# A nanobody against a DUF1934 domain-containing protein

The target is a DUF1934 domain-containing protein from Oscillospiraceae.

Target sequence: MNCLITIHDMHLTDGRPERSEMITNAYIEGSAGHYTVRYNEPSDEMKGCRTCISVTGGCCVEITREGAYNTVMKIEKGRRNICCYSTPVGNFMMGISGYMVASEFKAGRLIKLEFAYELDAEGTLLSKNRIRITAEKNIL

Starting nanobody: QLQLVESGGGLVQAGGSMRLSCAASGTSAKMVVGWHRQAPGKQRELVAKIFLRTTDYDDSVKGRFTISRDNTKNTVYLQMNSLKVEDTAVYYCAAVRITNRGKTYWGQGTQVTVSS

The two are predicted to dock like this:
Amino acid sequence: MNCLITIHDMHLTDGRPERSEMITNAYIEGSAGHYTVRYNEPSDEMKGCRTCISVTGGCCVEITREGAYNTVMKIEKGRRNICCYSTPVGNFMMGISGYMVASEFKAGRLIKLEFAYELDAEGTLLSKNRIRITAEKNIL
Amino acid sequence: QLQLVESGGGLVQAGGSMRLSCAASGTSAKMVVGWHRQAPGKQRELVAKIFLRTTDYDDSVKGRFTISRDNTKNTVYLQMNSLKVEDTAVYYCAAVRITNRGKTYWGQGTQVTVSS
Repeated sequence: MNCLITIHDMHLTDGRPERSEMITNAYIEGSAGHYTVRYNEPSDEMKGCRTCISVTGGCCVEITREGAYNTVMKIEKGRRNICCYSTPVGNFMMGISGYMVASEFKAGRLIKLEFAYELDAEGTLLSKNRIRITAEKNIL
Repeated sequence: QLQLVESGGGLVQAGGSMRLSCAASGTSAKMVVGWHRQAPGKQRELVAKIFLRTTDYDDSVKGRFTISRDNTKNTVYLQMNSLKVEDTAVYYCAAVRITNRGKTYWGQGTQVTVSS
């Protein structure tokens, strides 16, 4: 199902917060037990990247990006997972420590997905991230 | 806010040395900073990178090139020794902030020409 989503990103690096808010078309499939959100990254710095967010059980989020940045990030509350973070300047092994996942999926549609995690390398905190995605109501 | 400005390029004879500088205001030790190069008709390639306590080099420059970072000056250096004609390229400084979205910043490049 194609719809408009609003993506609110908050990143904290070295005490410096950055926020962005983007609206893009997304393809959403699935149910409350398992759904996916697929979209092309709308920002200039990630232009050409495709993102798939997979949500399982309302509590496990897996983000797959393909393009200039390639990664599979698994976010689970209270767990640290390892990913390979691929960038135009090389590949890096990162720790991903999730501390919040909230999913509202009702009547076959996404209402809100919000999740938060920290990225680290060898135990050194690189960034704190919080992402909120809301979908427009299909009433047209 | 984050700006990368390269300097130090020019003409040098084979066997010579040259130091490139990247003024990288707004970067920190938690960002990846590296040098890439692009020869005419070739793809841009990673030469060296520095991230936290770790440096990494392309095999073609190991033992000849050294990357270093001065965090008090927000400057990253590439010391190039024993230069060869095949090192001729435009050298670019790059930095990556590692967050959910990732962002790569590129400098404008500086020409290095190695003559025989």

Residues are numbered sequentially along each chain, not by an antibody scheme. Every structure and effect described here is computed rather than measured.

The starting design lays its third binding loop, CDR3, across the target's strands, making backbone hydrogen bonds to target R65, Y85, S127 and N129. CDR2 covers a hydrophobic patch around target F92, M94 and L126. From CDR1, K30 forms a salt bridge with target D14, while the framework rests against target V89.

## 1. F51->L

Binder F51, in CDR2, lies against target F92, M94, A121 and L126. The F51->L mutant is predicted to bind more avidly than the starting design and becomes the running best. Leucine keeps the contacts with F92 and L126. Since it touches less, the gain may reflect an easier fit for a smaller hydrophobic side chain.

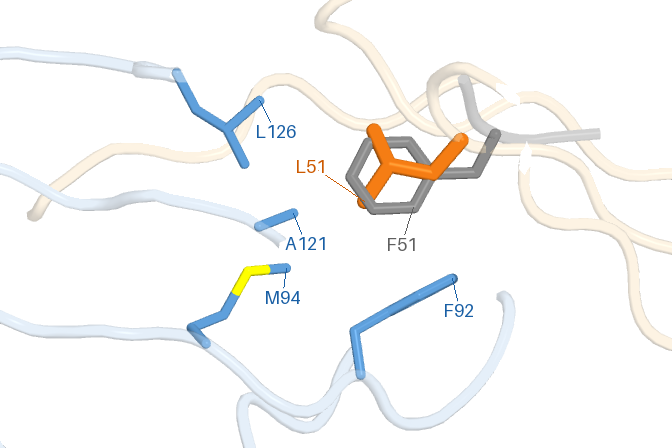
F51->L, with the old side chain gray, the new one orange, and target F92, M94, A121 and L126 blue. Each close-up shows one of several predicted models, with close polar atoms joined by dashes; the text follows the consensus of the predictions, so the two can differ.

## 2. R97->N, T99->E, K103->R

In CDR3, R97 touches target T13, T99 meets target H11 and Y85, and K103 pairs with target E45. In the prediction, this variant performs far worse than the running best. N97 has no stable partner and R103 only grazes E45, although E99 hydrogen-bonds to T13. Losing the salt bridge, along with the backbone bond from binder I98 to target S127, may contribute.

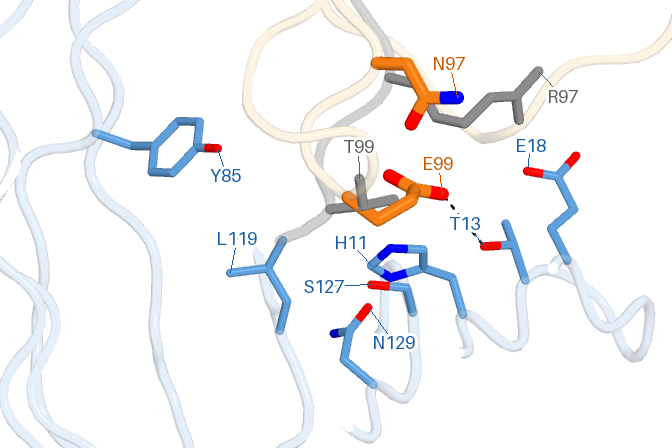
T99->E and R97->N near target H11, T13, E18 and S127.

## 3. G102->F

Binder G102, in CDR3, scarcely reaches target E45, Y69 and Y85. Predicted binding under G102->F is improved, and the mutation is carried forward. The new ring settles against Y69 and Y85, probably covering aromatic surface that glycine leaves bare.

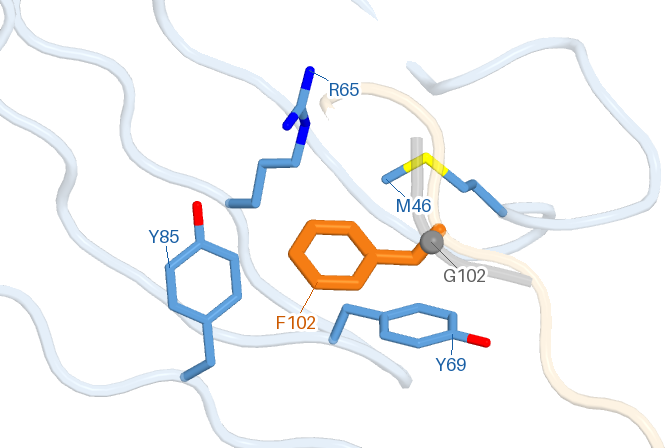
G102->F beside target M46, R65, Y69 and Y85.

## 4. S28->I

In the running best, S28 of CDR1 has no lasting contact with the target. The S28->I mutant is expected to bind about as well as the running best, which stays in place. Isoleucine finds no partner either, so its hydrophobic bulk apparently goes unused.

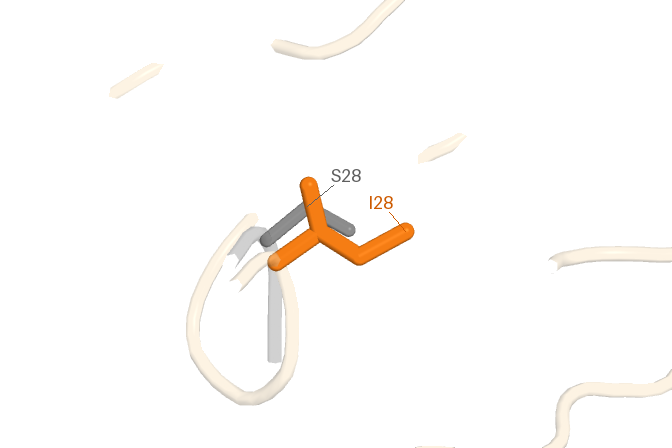
S28->I, with no target residue near enough to draw.

## 5. K30->R, N100->L, R101->K, F102->S

Binder K30 pairs with target D14, and binder N100 hydrogen-bonds to target D9, R65, Y117 and N129. Next along CDR3, R101 meets target H11, S20, M22 and M46, and F102 meets target Y69 and Y85. The modelled variant performs far worse than the running best.

R30 keeps the salt bridge, and S102 still reaches both tyrosines. L100 trades its side-chain hydrogen bonds for contact with target I63, while K101 retains only S20. Lost polar bonds and thinner packing in CDR3 plausibly share the cost.

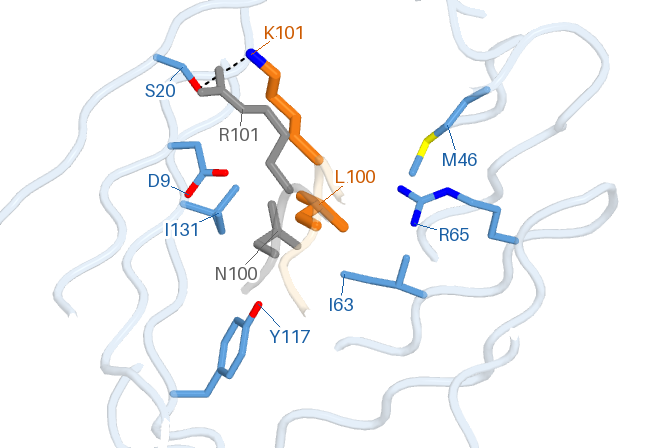
N100->L and R101->K among target D9, S20, I63, R65 and Y117.

## 6. K49->H, T99->N, F102->Y

In CDR2, K49 touches target V89 and G90 and hydrogen-bonds to the backbone of target N91. Binder T99 contacts target H11 and S127, and binder F102 the two tyrosines. Computed binding under these mutations is impaired. H49 touches target F92 instead of bonding to N91, and binder T104 loses its hydrogen bonds to target Y69. These losses may outweigh the added reach of Y102 to target M46 and P88.

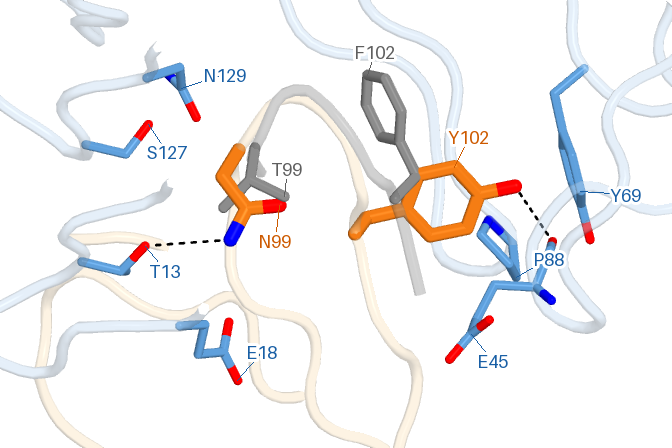
F102->Y and T99->N near target E45, Y69, P88 and S127.

## 7. G34->A, L52->Y, F102->I

G34 of CDR1 grazes target V89, L52 of CDR2 rests on target A121, T124 and L126, and binder F102 meets target Y69 and Y85. This mutant is predicted to bind less avidly than the running best. A34 adds little, I102 keeps both tyrosines, and Y52 holds only T124. A poorer fit at 52 or the missing ring at 102 could be responsible.

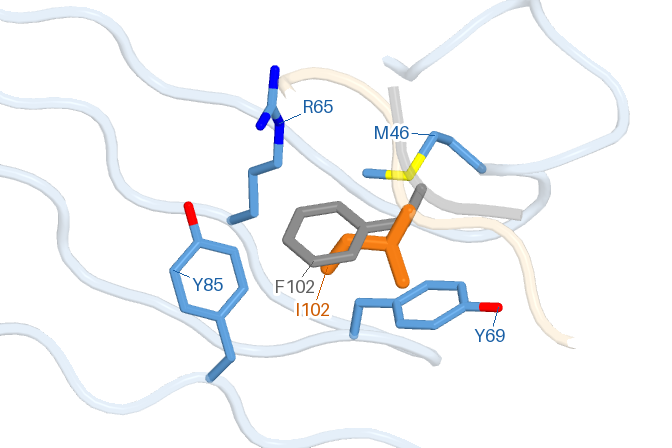
F102->I beside target M46, R65, Y69 and Y85.

## 8. I98->N

Binder I98, in CDR3, sits among target F92, M94 and L126, with its backbone bonded to target S127. In the model, the I98->N variant performs worse than the running best. Asparagine touches target Y85 and M94 but gives up F92, L126 and the backbone bond. A polar amide is probably a poor match for this greasy patch.

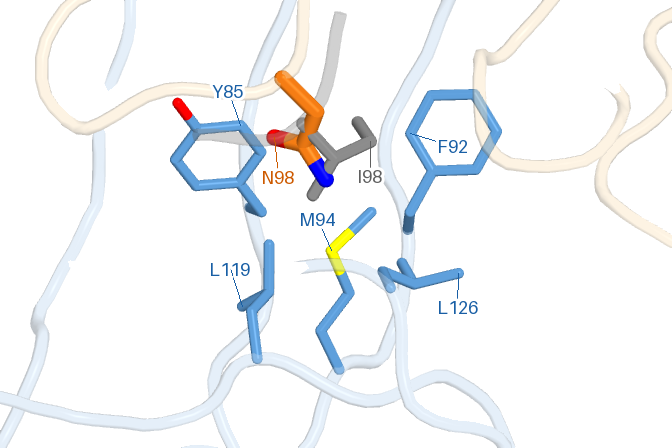
I98->N among target Y85, F92, M94 and L126.

## 9. R97->H

Binder R97 forms a salt bridge with target E18. Predicted binding under R97->H is impaired. Histidine makes no persistent contact, presumably because it is too short, and too seldom charged, to hold the glutamate.

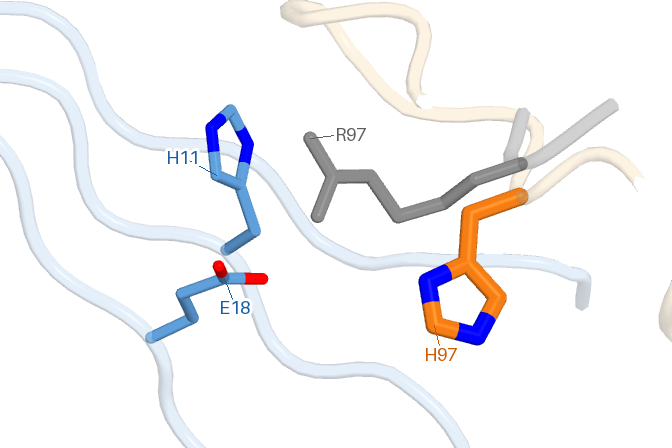
R97->H near target H11 and E18.

## 10. R101->T

Binder R101 stretches along target H11, M22 and M46 and hydrogen-bonds to target S20. The R101->T mutant is expected to bind less avidly than the running best. Threonine only brushes target D9, H11 and M46, and binder T104 loses its backbone bond to target Y69. In this background, nothing seems to make up for the shorter reach.

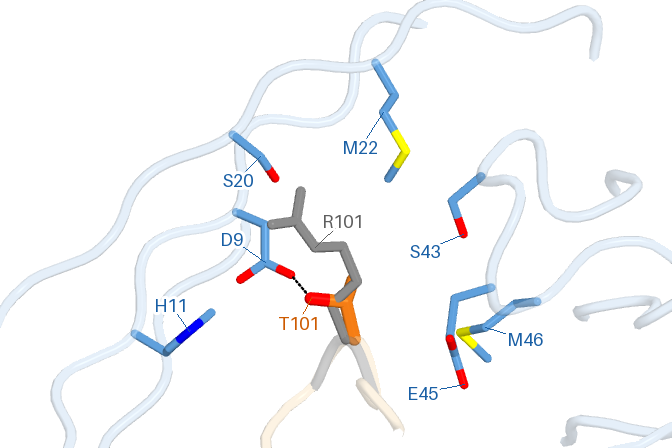
R101->T near target D9, H11, S20, M22 and M46.

## 11. A94->I, V96->L, T99->L, N100->Y

In CDR3, A94 grazes target V89, V96 touches target T87 and V89, T99 meets target H11 and S127, and N100 bonds to target D9, R65, Y117 and N129. The modelled variant performs on par with the running best and is not kept.

I94 now rests on V89, L96 adds target F92, and L99 keeps only H11. Y100 retains the backbone bond to R65 and finds a hydrogen bond to target Y39. The new contacts may roughly offset those lost.

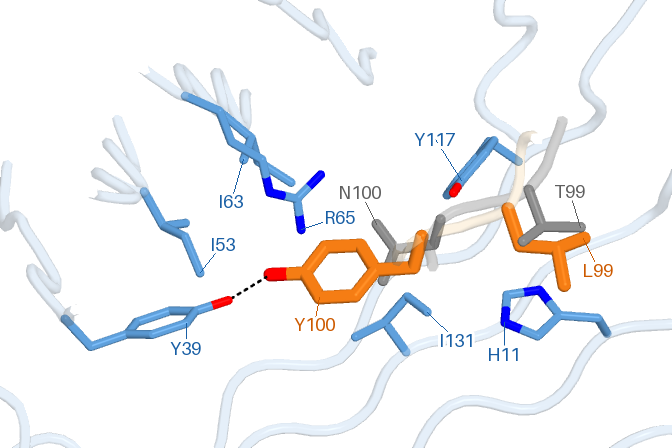
N100->Y and T99->L among target H11, Y39, R65 and I131.

## 12. F102->E

Binder F102 lies against target Y69 and Y85. Computed binding under F102->E is impaired. Glutamate still touches both and even hydrogen-bonds to Y85. That bond probably cannot repay the cost of drawing a charged group out of water and onto aromatic surface.

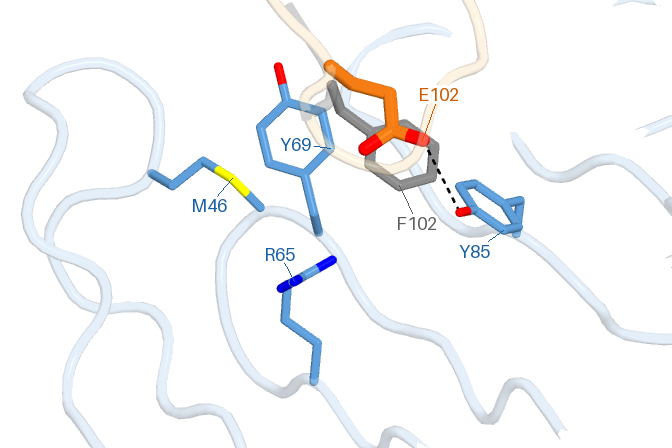
F102->E beside target M46, R65, Y69 and Y85.

## 13. T99->L

Binder T99 contacts target H11 and S127. The T99->L mutant is predicted to bind less avidly than the running best. Leucine keeps only H11, and farther off, binder V32 leaves target V89 and binder H36 loses its bond to target P88. The larger side chain may shift how the nanobody sits, a cost perhaps offset by the other mutations in mutant 11.

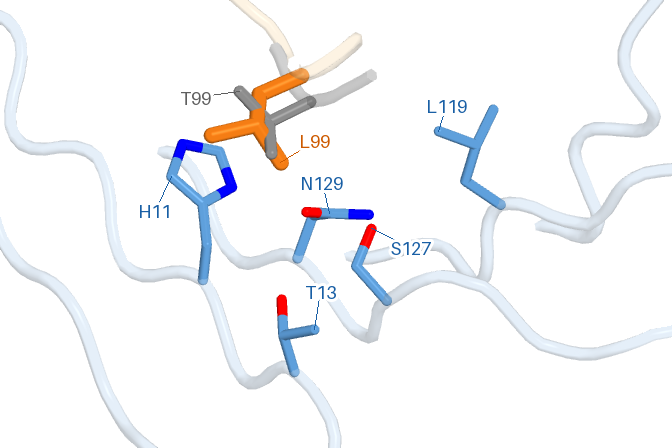
T99->L near target H11, T13, L119 and S127.

## 14. V32->P, R53->S, R101->T

V32 of CDR1 touches target V89 and F92, R53 of CDR2 has no regular partner, and binder R101 meets target H11, S20, M22 and M46. In the prediction, this variant performs better than the running best and replaces it.

P32 keeps F92, S53 remains free, and T101 touches M22. Because R101->T alone is unfavorable, the changes at 32 or 53 presumably compensate or alter its setting, but the contacts do not explain how.

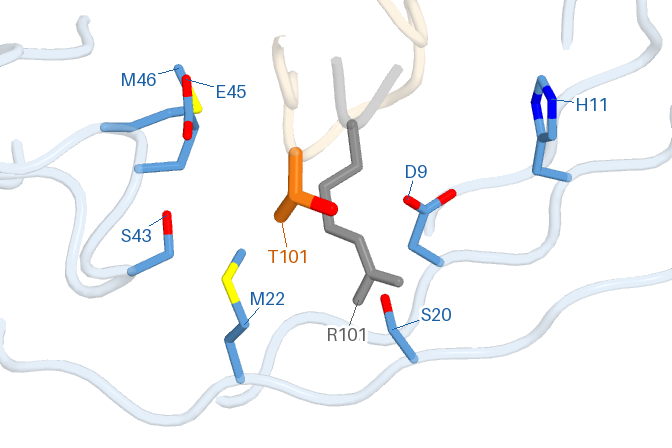
R101->T among target H11, S20, M22 and M46.

## 15. L51->A, N100->G, F102->L

Binder L51 covers target F92, M94 and A121, and binder N100 meets target D9, R65 and I131. Nearby, F102 lies against target M46, R65, Y69 and Y85. Predicted binding under these mutations is severely impaired. A51 and G100 hardly reach the target, while L102 keeps all its partners but R65. Stripping side chains from two separate patches is the likely cause.

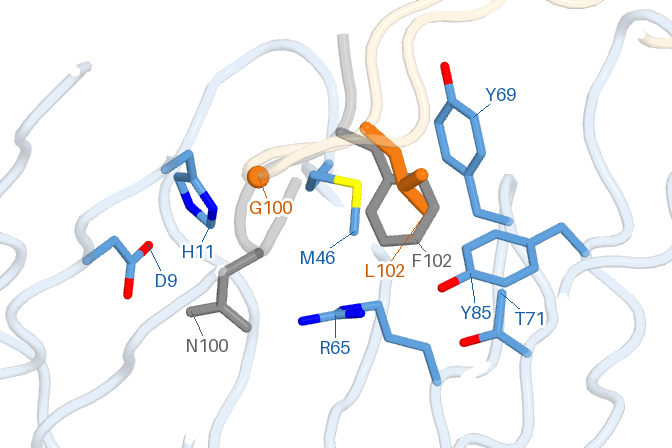
F102->L and N100->G near target D9, M46, R65, Y69 and Y85.

## 16. S28->I, P32->A, T99->G, F102->Y

Binder S28 has no firm contact, P32 touches target F92, T99 touches target H11, and F102 meets target M46, R65, Y69 and Y85. This mutant is expected to bind more avidly than the running best, and all four mutations are carried forward.

I28 stays unengaged and A32 keeps F92. G99 and Y102 both make backbone hydrogen bonds to Y85, and Y102 leaves R65 but adds target E45 and P88. Glycine may let the loop settle closer, though no single mutation can be credited.

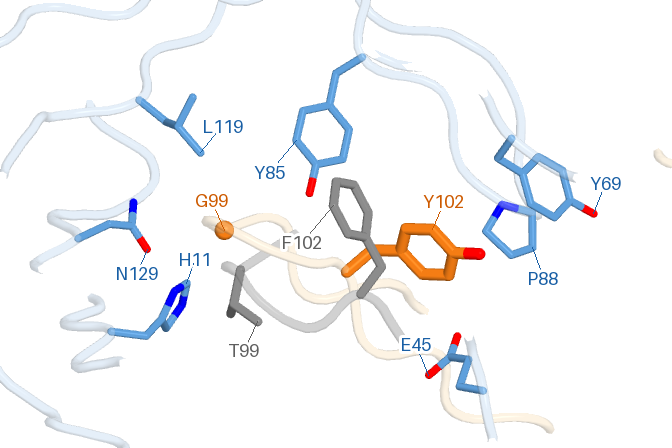
F102->Y and T99->G near target H11, E45, Y69, Y85 and P88.

## 17. T27->S, V96->Y, N100->D

T27 of CDR1 skims target R16, and binder V96 rests on target T87 and V89. Binder N100 bonds to target R65 and Y117 and touches target I131. The modelled variant performs far worse than the running best.

S27 has no partner, and Y96 adds target P88. D100 loses the asparagine's contacts and lies near the like charge of target E18, while binder K30 loses its salt bridge. Repulsion, bulk at 96, or both may displace the loop.

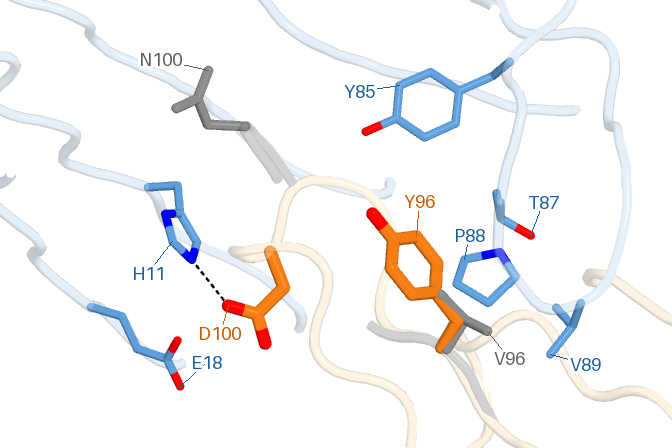
N100->D and V96->Y near target E18, T87, P88 and V89, with the old binder laid onto the new pose.

## What the target wants

Mutant 16 is the best of the series, with a confidently modelled interface and predicted binding far better than that of the start. Relative to the start, it carries S28->I, V32->A, F51->L, R53->S, T99->G, R101->T and G102->Y.

Final nanobody: QLQLVESGGGLVQAGGSMRLSCAASGTIAKMAVGWHRQAPGKQRELVAKILLSTTDYDDSVKGRFTISRDNTKNTVYLQMNSLKVEDTAVYYCAAVRIGNTYKTYWGQGTQVTVSS

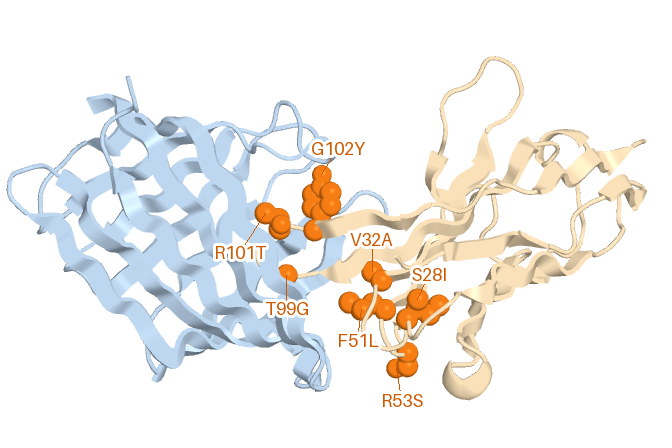
The final complex, with the target pale blue, the binder pale orange and side chains that differ from the start as orange spheres.

The predictions favor aliphatic side chains at binder 51, 52 and 98, over the target patch of F92, M94, A121 and L126, and an aromatic ring at binder 102 against target Y69 and Y85. Single mutations support L51, I98 and a ring at 102, whereas the case for L52 rests on a combined mutant.

Around this packing, the favored design keeps long basic residues, K30 and R97, opposite target D14 and E18. Binder 100 appears to suit a neutral side chain able to hydrogen-bond, and binder 99 a small one. Position 28 seems indifferent, while threonine at 101 depends on its background.

The predictions disfavor a polar amide at 98, a shorter residue at 97, added bulk at 99 and glutamate at 102. Acidic residues at 99 or 100, and leucine or glycine at 100, appear only in combinations that fare far worse, so they too merit caution.